Nanobody design against a cupin type-2 domain-containing protein

The binder covered a patch of the cupin type-2 domain-containing protein made up of a helix end, the loop after it, and neighbouring strands and loops. This surface mixed glutamates and exposed backbone with aromatic and aliphatic side chains. Binding was never measured; all structures and outcomes here were computed.

Target sequence: MDIYQLSDLMGRRKESGESYLEFLRVPSLSMGVYTLPAGAEDLQEPHTEDEVYYVVHGKARMRIGSDYREISAGSIIFVAANVEHCFCDITEDLTVLVFFAPAEYTHQGGE

Starting nanobody: QVQLQESGGGLVQAGGSLRLSCAASGSIFSISNMDWDRQAPGKQRELVATIKSYGSTNYADSVKGRFTISRDNAKNTVYLQMNSLKPEDTAVYYCNARQRYPGSRYYDYWGQGTQVTVSS

Predicted complex (target, then binder):
């Protein structure tokens, strides 16, 4: 199935109990939906692949390296491979789509 | 950094009950899936019970109907109520917090464990 509905993905993510649900993986890209409630910490570590976030809902600051920017619904954020980043100061529950290109951990030789 | 501290272990007669607690530090508790695992001497660590961040629970077959996992997000604490204890429940019980970040990475934090000994 190559057509997805966000509401279905959000239900699947909630049932899994995980903040991130991967729903698409092919060699050239992977995608997931990621949620964090207001006030939560984002403890993610850098990824070995280039990454794009699309903010569906929410309000926060995004740290990329040493730079901070406010983000909200409609924001599109590129994070290059191996760059430290996080969603910080989350003030409204955050829902984002996450794209990795190529598929997440394609370049990782064991990490 | 997340720290987990188990308590409530001890010595109990077969057929008895214990309640384990695991207190978590930090703001991530409410989004974490919480597990109780156990390890008896000379055996591999095994999953006993899971409670997901949104409340659904799962149990190992060996404890179904006897153990109940619950969580109190206001207190950042997960509990394991252990009833009808058997000598084979003797083990060190470990609390675990896990969650998945974008991609395949998880955080995976363990407590130091609490000993449960069930005498026959």
């Amino acid at each position: 199935m190559d057509i997805y509905q966000l509401s279905d993905l959000m239900g699947r993510r909630k049932e899994s109990g995980e903040s991130y649900l991967e729903f698409l993986r092919v060699p050239s890209l992977s995608m997931g939906v990621y949620t964090l409630p207001a006030g939560a910490e984002d403890l993610q570590e850098p990824h070995t692949e280039d990454e794009v976030y699309y903010v569906v809902h929410g309000k926060a600051r995004m740290r990329i390296g040493s730079d901070y920017r406010e983000i909200s619904a409609g924001s599109i954020i590129f994070v290059a491979a191996n760059v430290e980043h996080c969603f910080c100061d989350i003030t409204e529950d955050l829902t984002v789509l996450v794209f990795f290109a190529p598929a997440e951990y394609t370049h990782q030789g064991g990490e | 950094q997340v720290q987990l501290q188990e308590s409530g272990g001890g010595l109990v007669q077969a057929g008895g009950s214990l309640r384990l607690s695991c207190a978590a530090s930090g703001s991530i508790f409410s989004i974490s899936n919480m597990d109780w695992d156990r390890q008896a001497p000379g055996k591999q660590r095994e999953l006993v019970a899971t409670i997901k961040s949104y409340g659904s629970t799962n149990y190992a077959d060996s404890v179904k109907g006897r153990f109940t996992i619950s969580r109190d997000n206001a207190k950042n604490t997960v509990y394991l109520q252990m009833n009808s204890l058997k000598p084979e429940d003797t083990a060190v019980y470990y609390c675990n917090a896990r969650q998945r970040y974008p991609g395949s990475r998880y955080y995976d934090y363990w407590g130091q464990g609490t000993q449960v000994t069930v005498s026959s």

Numbering runs sequentially along each chain, without an antibody scheme. Each mutant was made from, and compared with, the best design so far, called the incumbent.

1. Relative to the starting nanobody, P102R made the predicted interaction weaker. In CDR3, the proline had rested against target Y20, Y34, Q44 and V98, with its backbone hydrogen-bonded to H47. The mutant could not be placed reliably, but a long, charged side chain probably suited this largely nonpolar site poorly. The proline stayed.

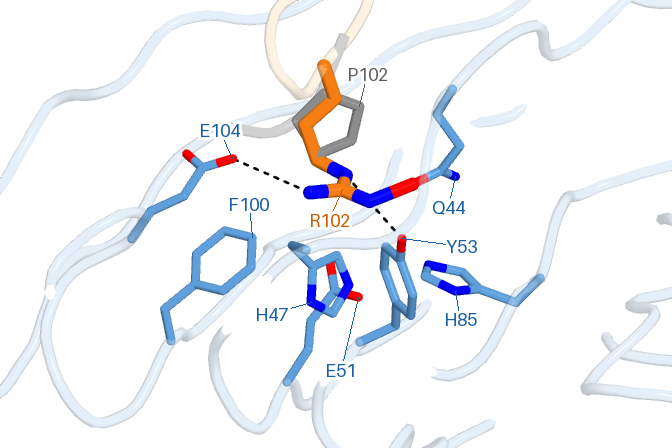
P102R is shown near target Q44, H47 and F100, with the old side chain gray, the new one orange and target residues blue. Here and below, any dashes link polar atoms that lie close in one sampled model; the description keeps to bonds found in a majority of the models.

2. Introducing Y101V into CDR3 lowered the predicted affinity. The tyrosine had lain against target Y34, D42, L43 and Q44. No dependable pose emerged for valine, which is short and branches near the backbone, and so may have failed to reach that surface. The change was dropped.

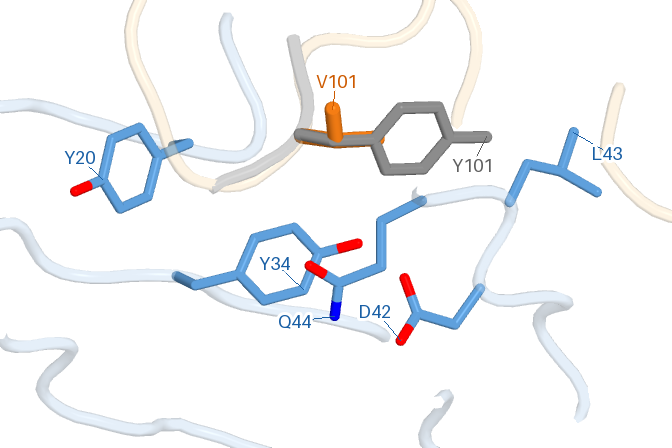
Y101V is shown with target Y34, D42, L43 and Q44.

3. After I31L, Y54D and Y101H, one in each CDR, the binder was predicted to hold on more loosely than the incumbent. I31 had touched target P37, Y54 had hydrogen-bonded to target R13 and leaned on K14, and Y101 had covered the patch around target L43. The new arrangement was uncertain, and no single change could be blamed. None was kept.

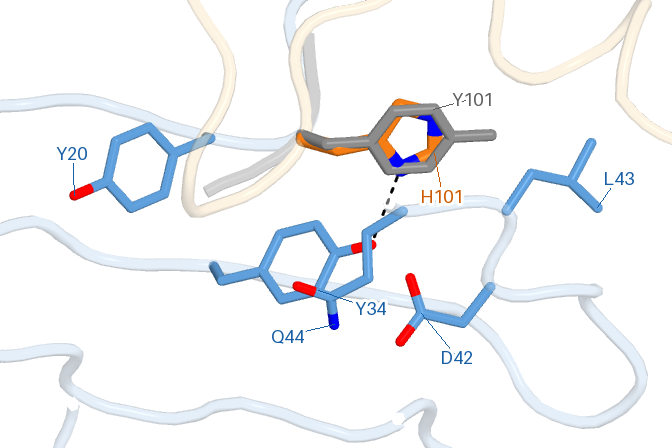
Y101H is shown with target Y34, L43 and Q44.

4. Set against the incumbent, I28H in CDR1 came out worse in the prediction. The isoleucine had made a nonpolar contact with target L43. The more polar histidine was plausibly a poorer partner for leucine, though its position was unresolved. I28 remained.

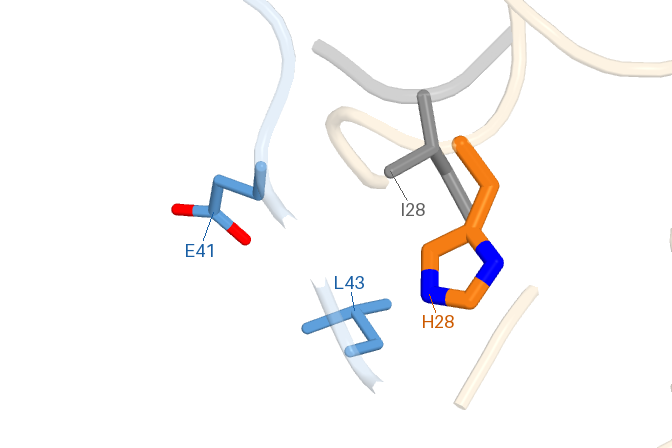
I28H is shown with target E41 and L43.

5. Relative to the incumbent, N33I in CDR1 made the modelled interaction stronger. Asparagine had touched target G17 and hydrogen-bonded to its backbone, whereas isoleucine packed against both G17 and E18. Binder S27 gained a hydrogen bond to target E41, while the bonds from binder K52 to target S16 and binder R100 to target Y20 disappeared, as did binder Y101's packing against target Y34. Nonpolar cover over the loop may have outweighed these losses. This mutant became the incumbent.

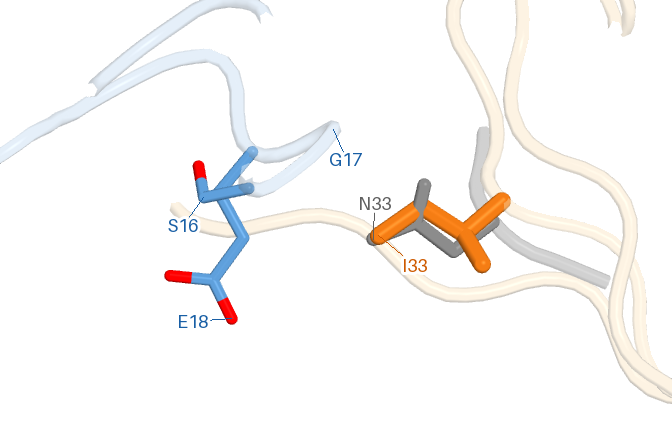
N33I is shown with target S16, G17 and E18.

6. Introducing Q99I into CDR3 reduced the expected affinity. Glutamine had lain along target E18 and S19, hydrogen-bonding to the G17 and S19 backbone and the S19 side chain. The mutant gave no trustworthy pose; a likely cause was that isoleucine's side chain cannot form hydrogen bonds. Q99 stayed.

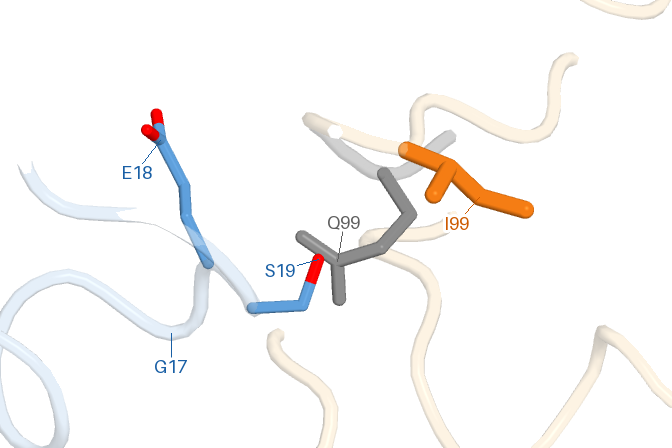
Q99I is shown with target G17, E18 and S19.

7. After R100M and Y107R in CDR3, the binder's predicted grip was looser than the incumbent's. R100 had formed a salt bridge with target E18 and packed against E18 and Y20, while Y107 had only grazed target L43. With no reliable placement, the effects of removing one positive charge and adding another could not be separated. Both changes were discarded.

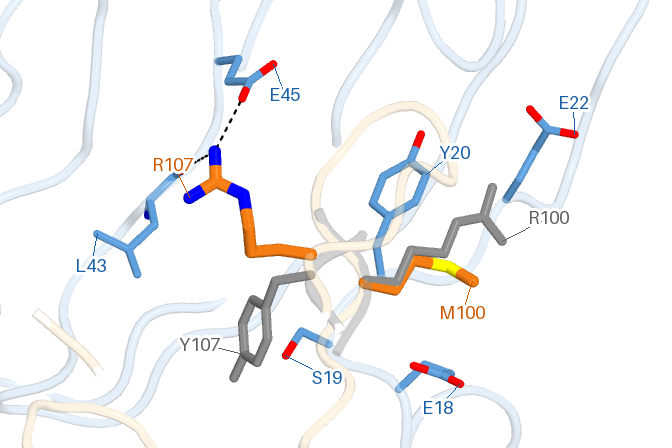
R100M and Y107R are shown with target E18, Y20 and L43.

8. Compared with the incumbent, Y101L was computed to be better. Tyrosine had packed against target L43 and Q44 and hydrogen-bonded to the L43 backbone. Leucine merely brushed target Y20, Y34 and L43, so its own contacts did not explain the gain. Elsewhere, binder R105 gained contact with target H47 and a salt bridge to E104, while binder R100 lost its bridge to target E18. Leucine may have let CDR3 settle differently while keeping more reach than valine. It was carried forward.

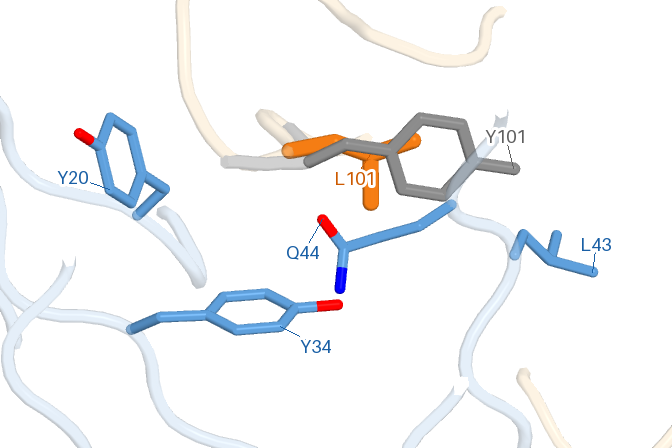
Y101L is shown with target Y20, Y34, L43 and Q44.

9. Relative to the incumbent, S56K and R105Q left the predicted interaction about as strong. In CDR2, serine had lacked a steady partner, and lysine formed a salt bridge with target E15; nearby, binder Y54 gained a hydrogen bond to the target K14 backbone. In CDR3, glutamine gave up arginine's bridges to target E45 and E104 but kept its P46 backbone bond and H47 contact. It also packed against target E45 and hydrogen-bonded to H47 and the E45 backbone. Gains and losses may have cancelled, and the incumbent stood.

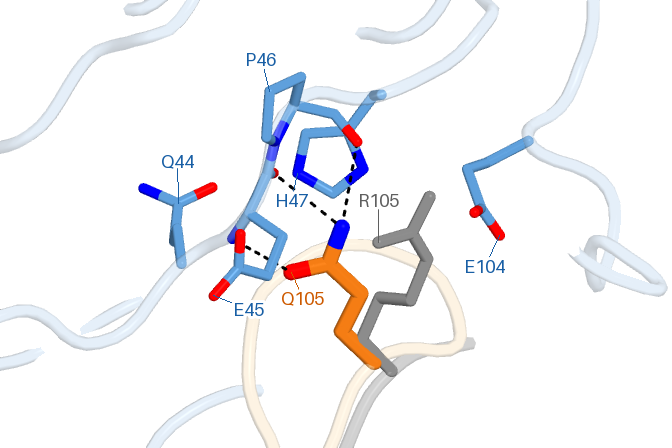
R105Q is shown with target E45, P46, H47 and E104.

10. Introducing Q99N roughly preserved the predicted affinity. The shorter amide still hydrogen-bonded to the backbone and side chain of target S19, but lost the G17 bond and the packing along E18 and S19. Binder Y54 and R100 gained bonds to the backbone of target K14 and Y20, respectively, while binder K52 and Y107 lost packing against target S16 and L43. Bonding to target S19 seemed sufficient here, but the incumbent was unchanged.

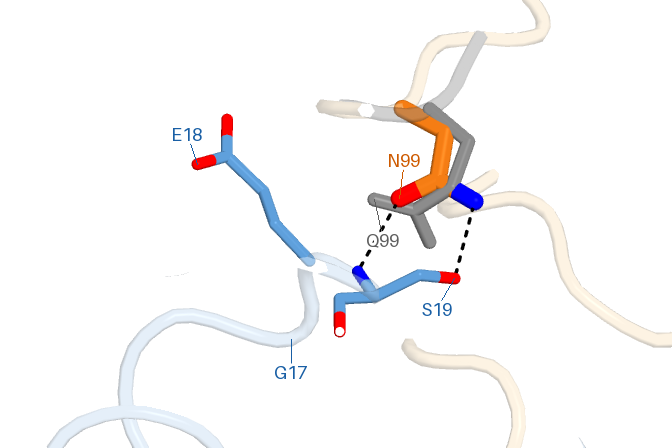
Q99N is shown with target G17, E18 and S19.

11. After S56T and Y107E, the binder was predicted to hold on far more loosely than the incumbent. S56 had made no lasting contact, whereas Y107 had rested on target L43. Putting a carboxylate beside that leucine, on an already acidic surface, was the likelier problem, although the pose was uncertain and neither change was tried alone. Both were dropped.

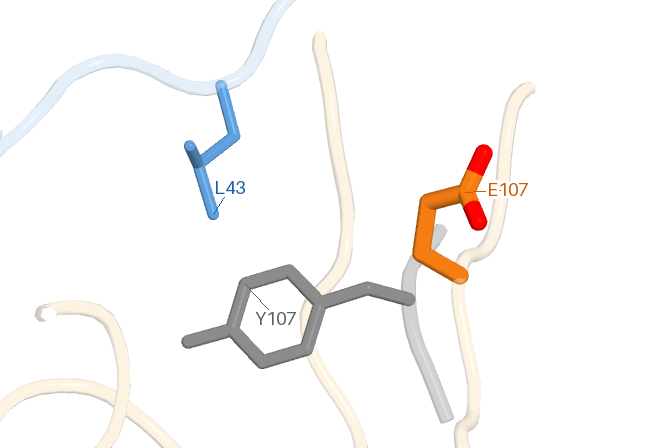
Y107E is shown with target L43.

12. Against the incumbent, Q99H with R105H came out far worse in the prediction. Q99 had hydrogen-bonded to target G17 and S19, and R105 had bridged target E45 and E104 while contacting P46 and H47. Neither histidine could be located with confidence. Their rigid, mostly neutral rings may have disrupted either network or both. The incumbent remained.

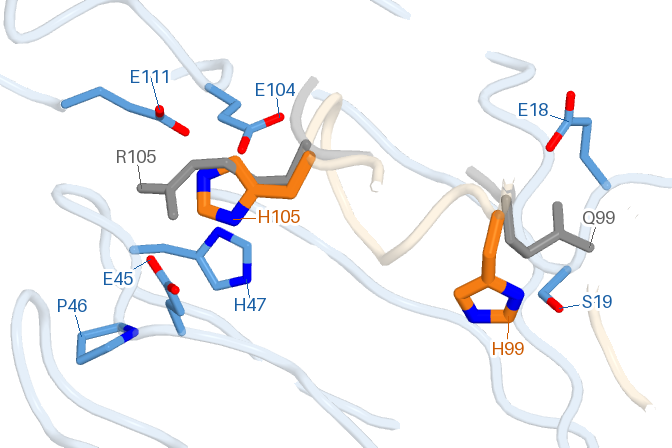
R105H and Q99H are shown with target S19, E45, H47 and E104.

13. Relative to the incumbent, I28V, S104L and R105Q strengthened the modelled interaction. Valine kept the contact with target L43. At CDR3 position 104, leucine lost serine's side-chain hydrogen bond to target E104, retained the backbone one, and packed against target E104 and Y105. Glutamine again traded salt bridges for hydrogen bonds to target E45 and H47. Leucine's added nonpolar contact was a plausible source of the gain, but no mutant isolated it. All three changes were adopted.

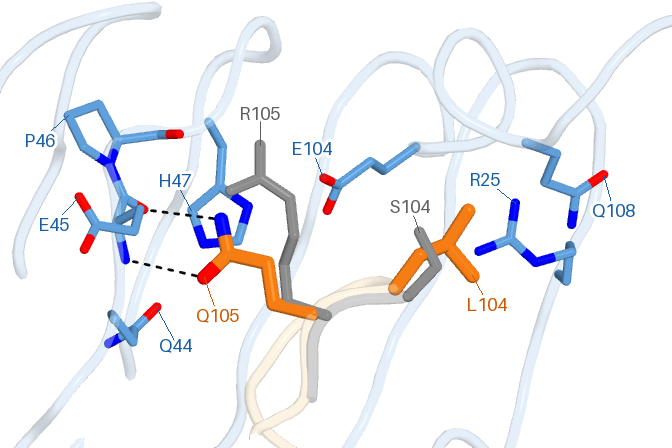
R105Q and S104L are shown with target R25, E45, H47 and E104.

14. Introducing S56K and Q99N raised the predicted affinity. Lysine reached target E15 for a salt bridge where serine had no steady contact. Asparagine kept the target S19 hydrogen bonds while shedding glutamine's other contacts. Binder R100 gained backbone-to-backbone bonds with target S19 and Y20, and binder S27 packed against target E41. The shorter amide may have let the two backbones draw closer. Each change had earlier appeared in a neutral mutant, so the benefit probably depended on their pairing or on the new background. Both were kept.

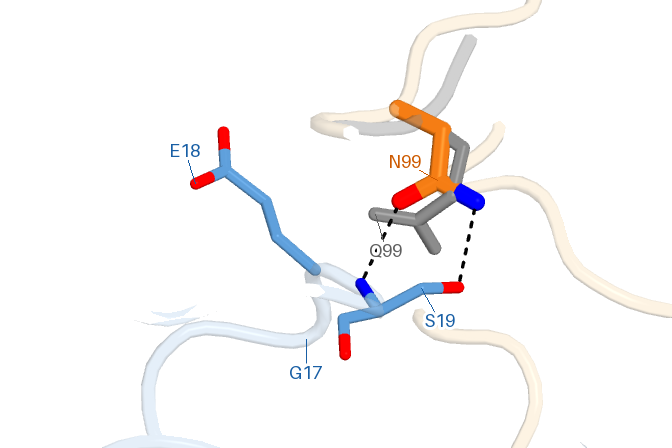
Q99N is shown beside target G17, E18 and S19.

15. After I33H, the binder's expected hold was far looser than the incumbent's. Isoleucine had sat against target G17, where the absence of a side chain allows a close approach. The mutant had no well-defined pose, but histidine's wider, polar ring may have fitted poorly there. I33 stayed.

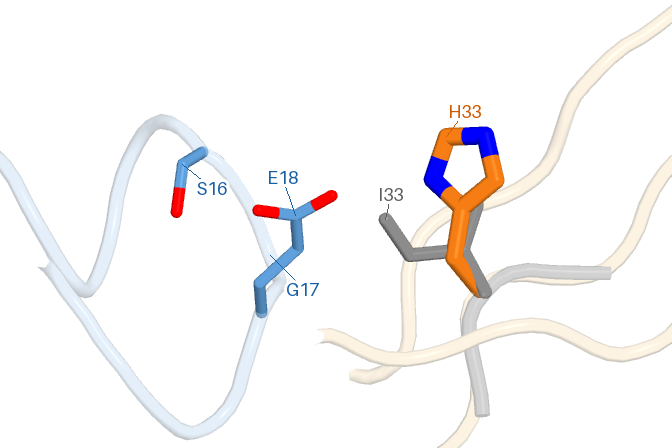
I33H is shown with target S16, G17 and E18.

16. Compared with the incumbent, I33H, P102L and G103R together were predicted to be far worse. I33 had covered target G17, and P102 had nestled against target Y20, Y34, Q44 and F100. Its CDR3 neighbour G103 had skimmed target Y20, E22, H47, F100 and E104. Larger residues may have crowded this turn, but no reliable pose emerged, and I33H alone had already caused a large drop. None was retained.

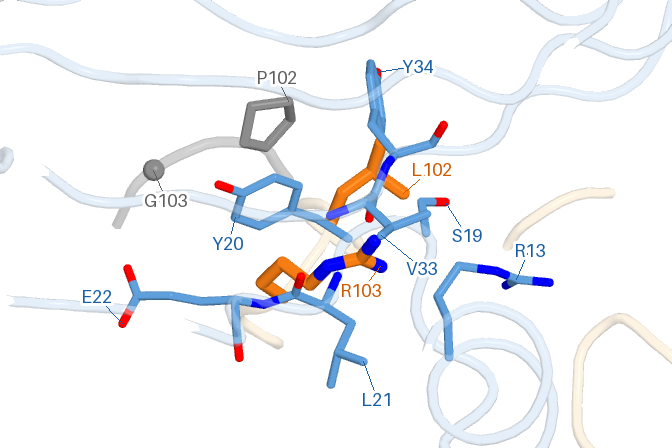
G103R and P102L are shown on the earlier design's pose, with target Y20, E22 and Y34.

The best design was mutant 14, carrying I28V, N33I, S56K, Q99N, Y101L, S104L and R105Q. It was predicted to bind far better than the starting nanobody, and its interface was modelled with confidence.

Final nanobody: QVQLQESGGGLVQAGGSLRLSCAASGSVFSISIMDWDRQAPGKQRELVATIKSYGKTNYADSVKGRFTISRDNAKNTVYLQMNSLKPEDTAVYYCNARNRLPGLQYYDYWGQGTQVTVSS

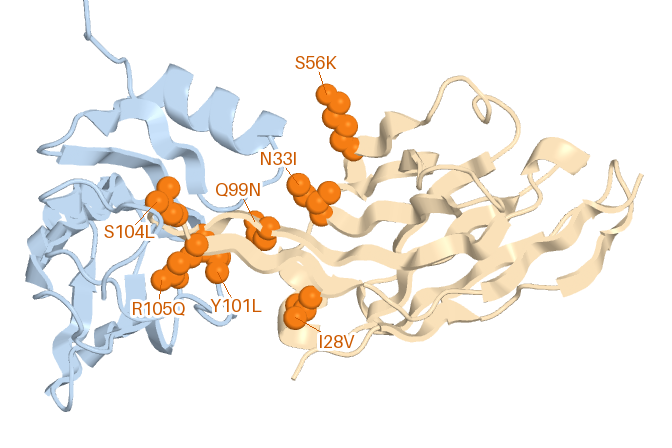
The final complex is shown with the target pale blue, the binder pale orange and side chains that differ from the start as orange spheres.

Along the target's helix and following loop, the predictions favored an aliphatic residue at binder position 33 over target G17, and an amide at 99 to hydrogen-bond with target S19, beside the backbone pairing made by binder R100. Binder K52, Y54 and K56 engaged target K14 and E15. Across the neighbouring surface, the preferred design set binder P102 against the target's aromatic residues and gathered binder I31, L101 and Y107 around target L43. It also had leucine at 104 against target R25 and E104 to T106, and a flexible polar side chain at 105 for target E45 and H47.

The predictions disfavored histidine at binder positions 28 and 33, isoleucine at 99, valine at 101 and arginine at 102. Charge at 107, histidine at 99 or 105, and added bulk at 103 also looked worth avoiding, though these were tried only alongside other changes.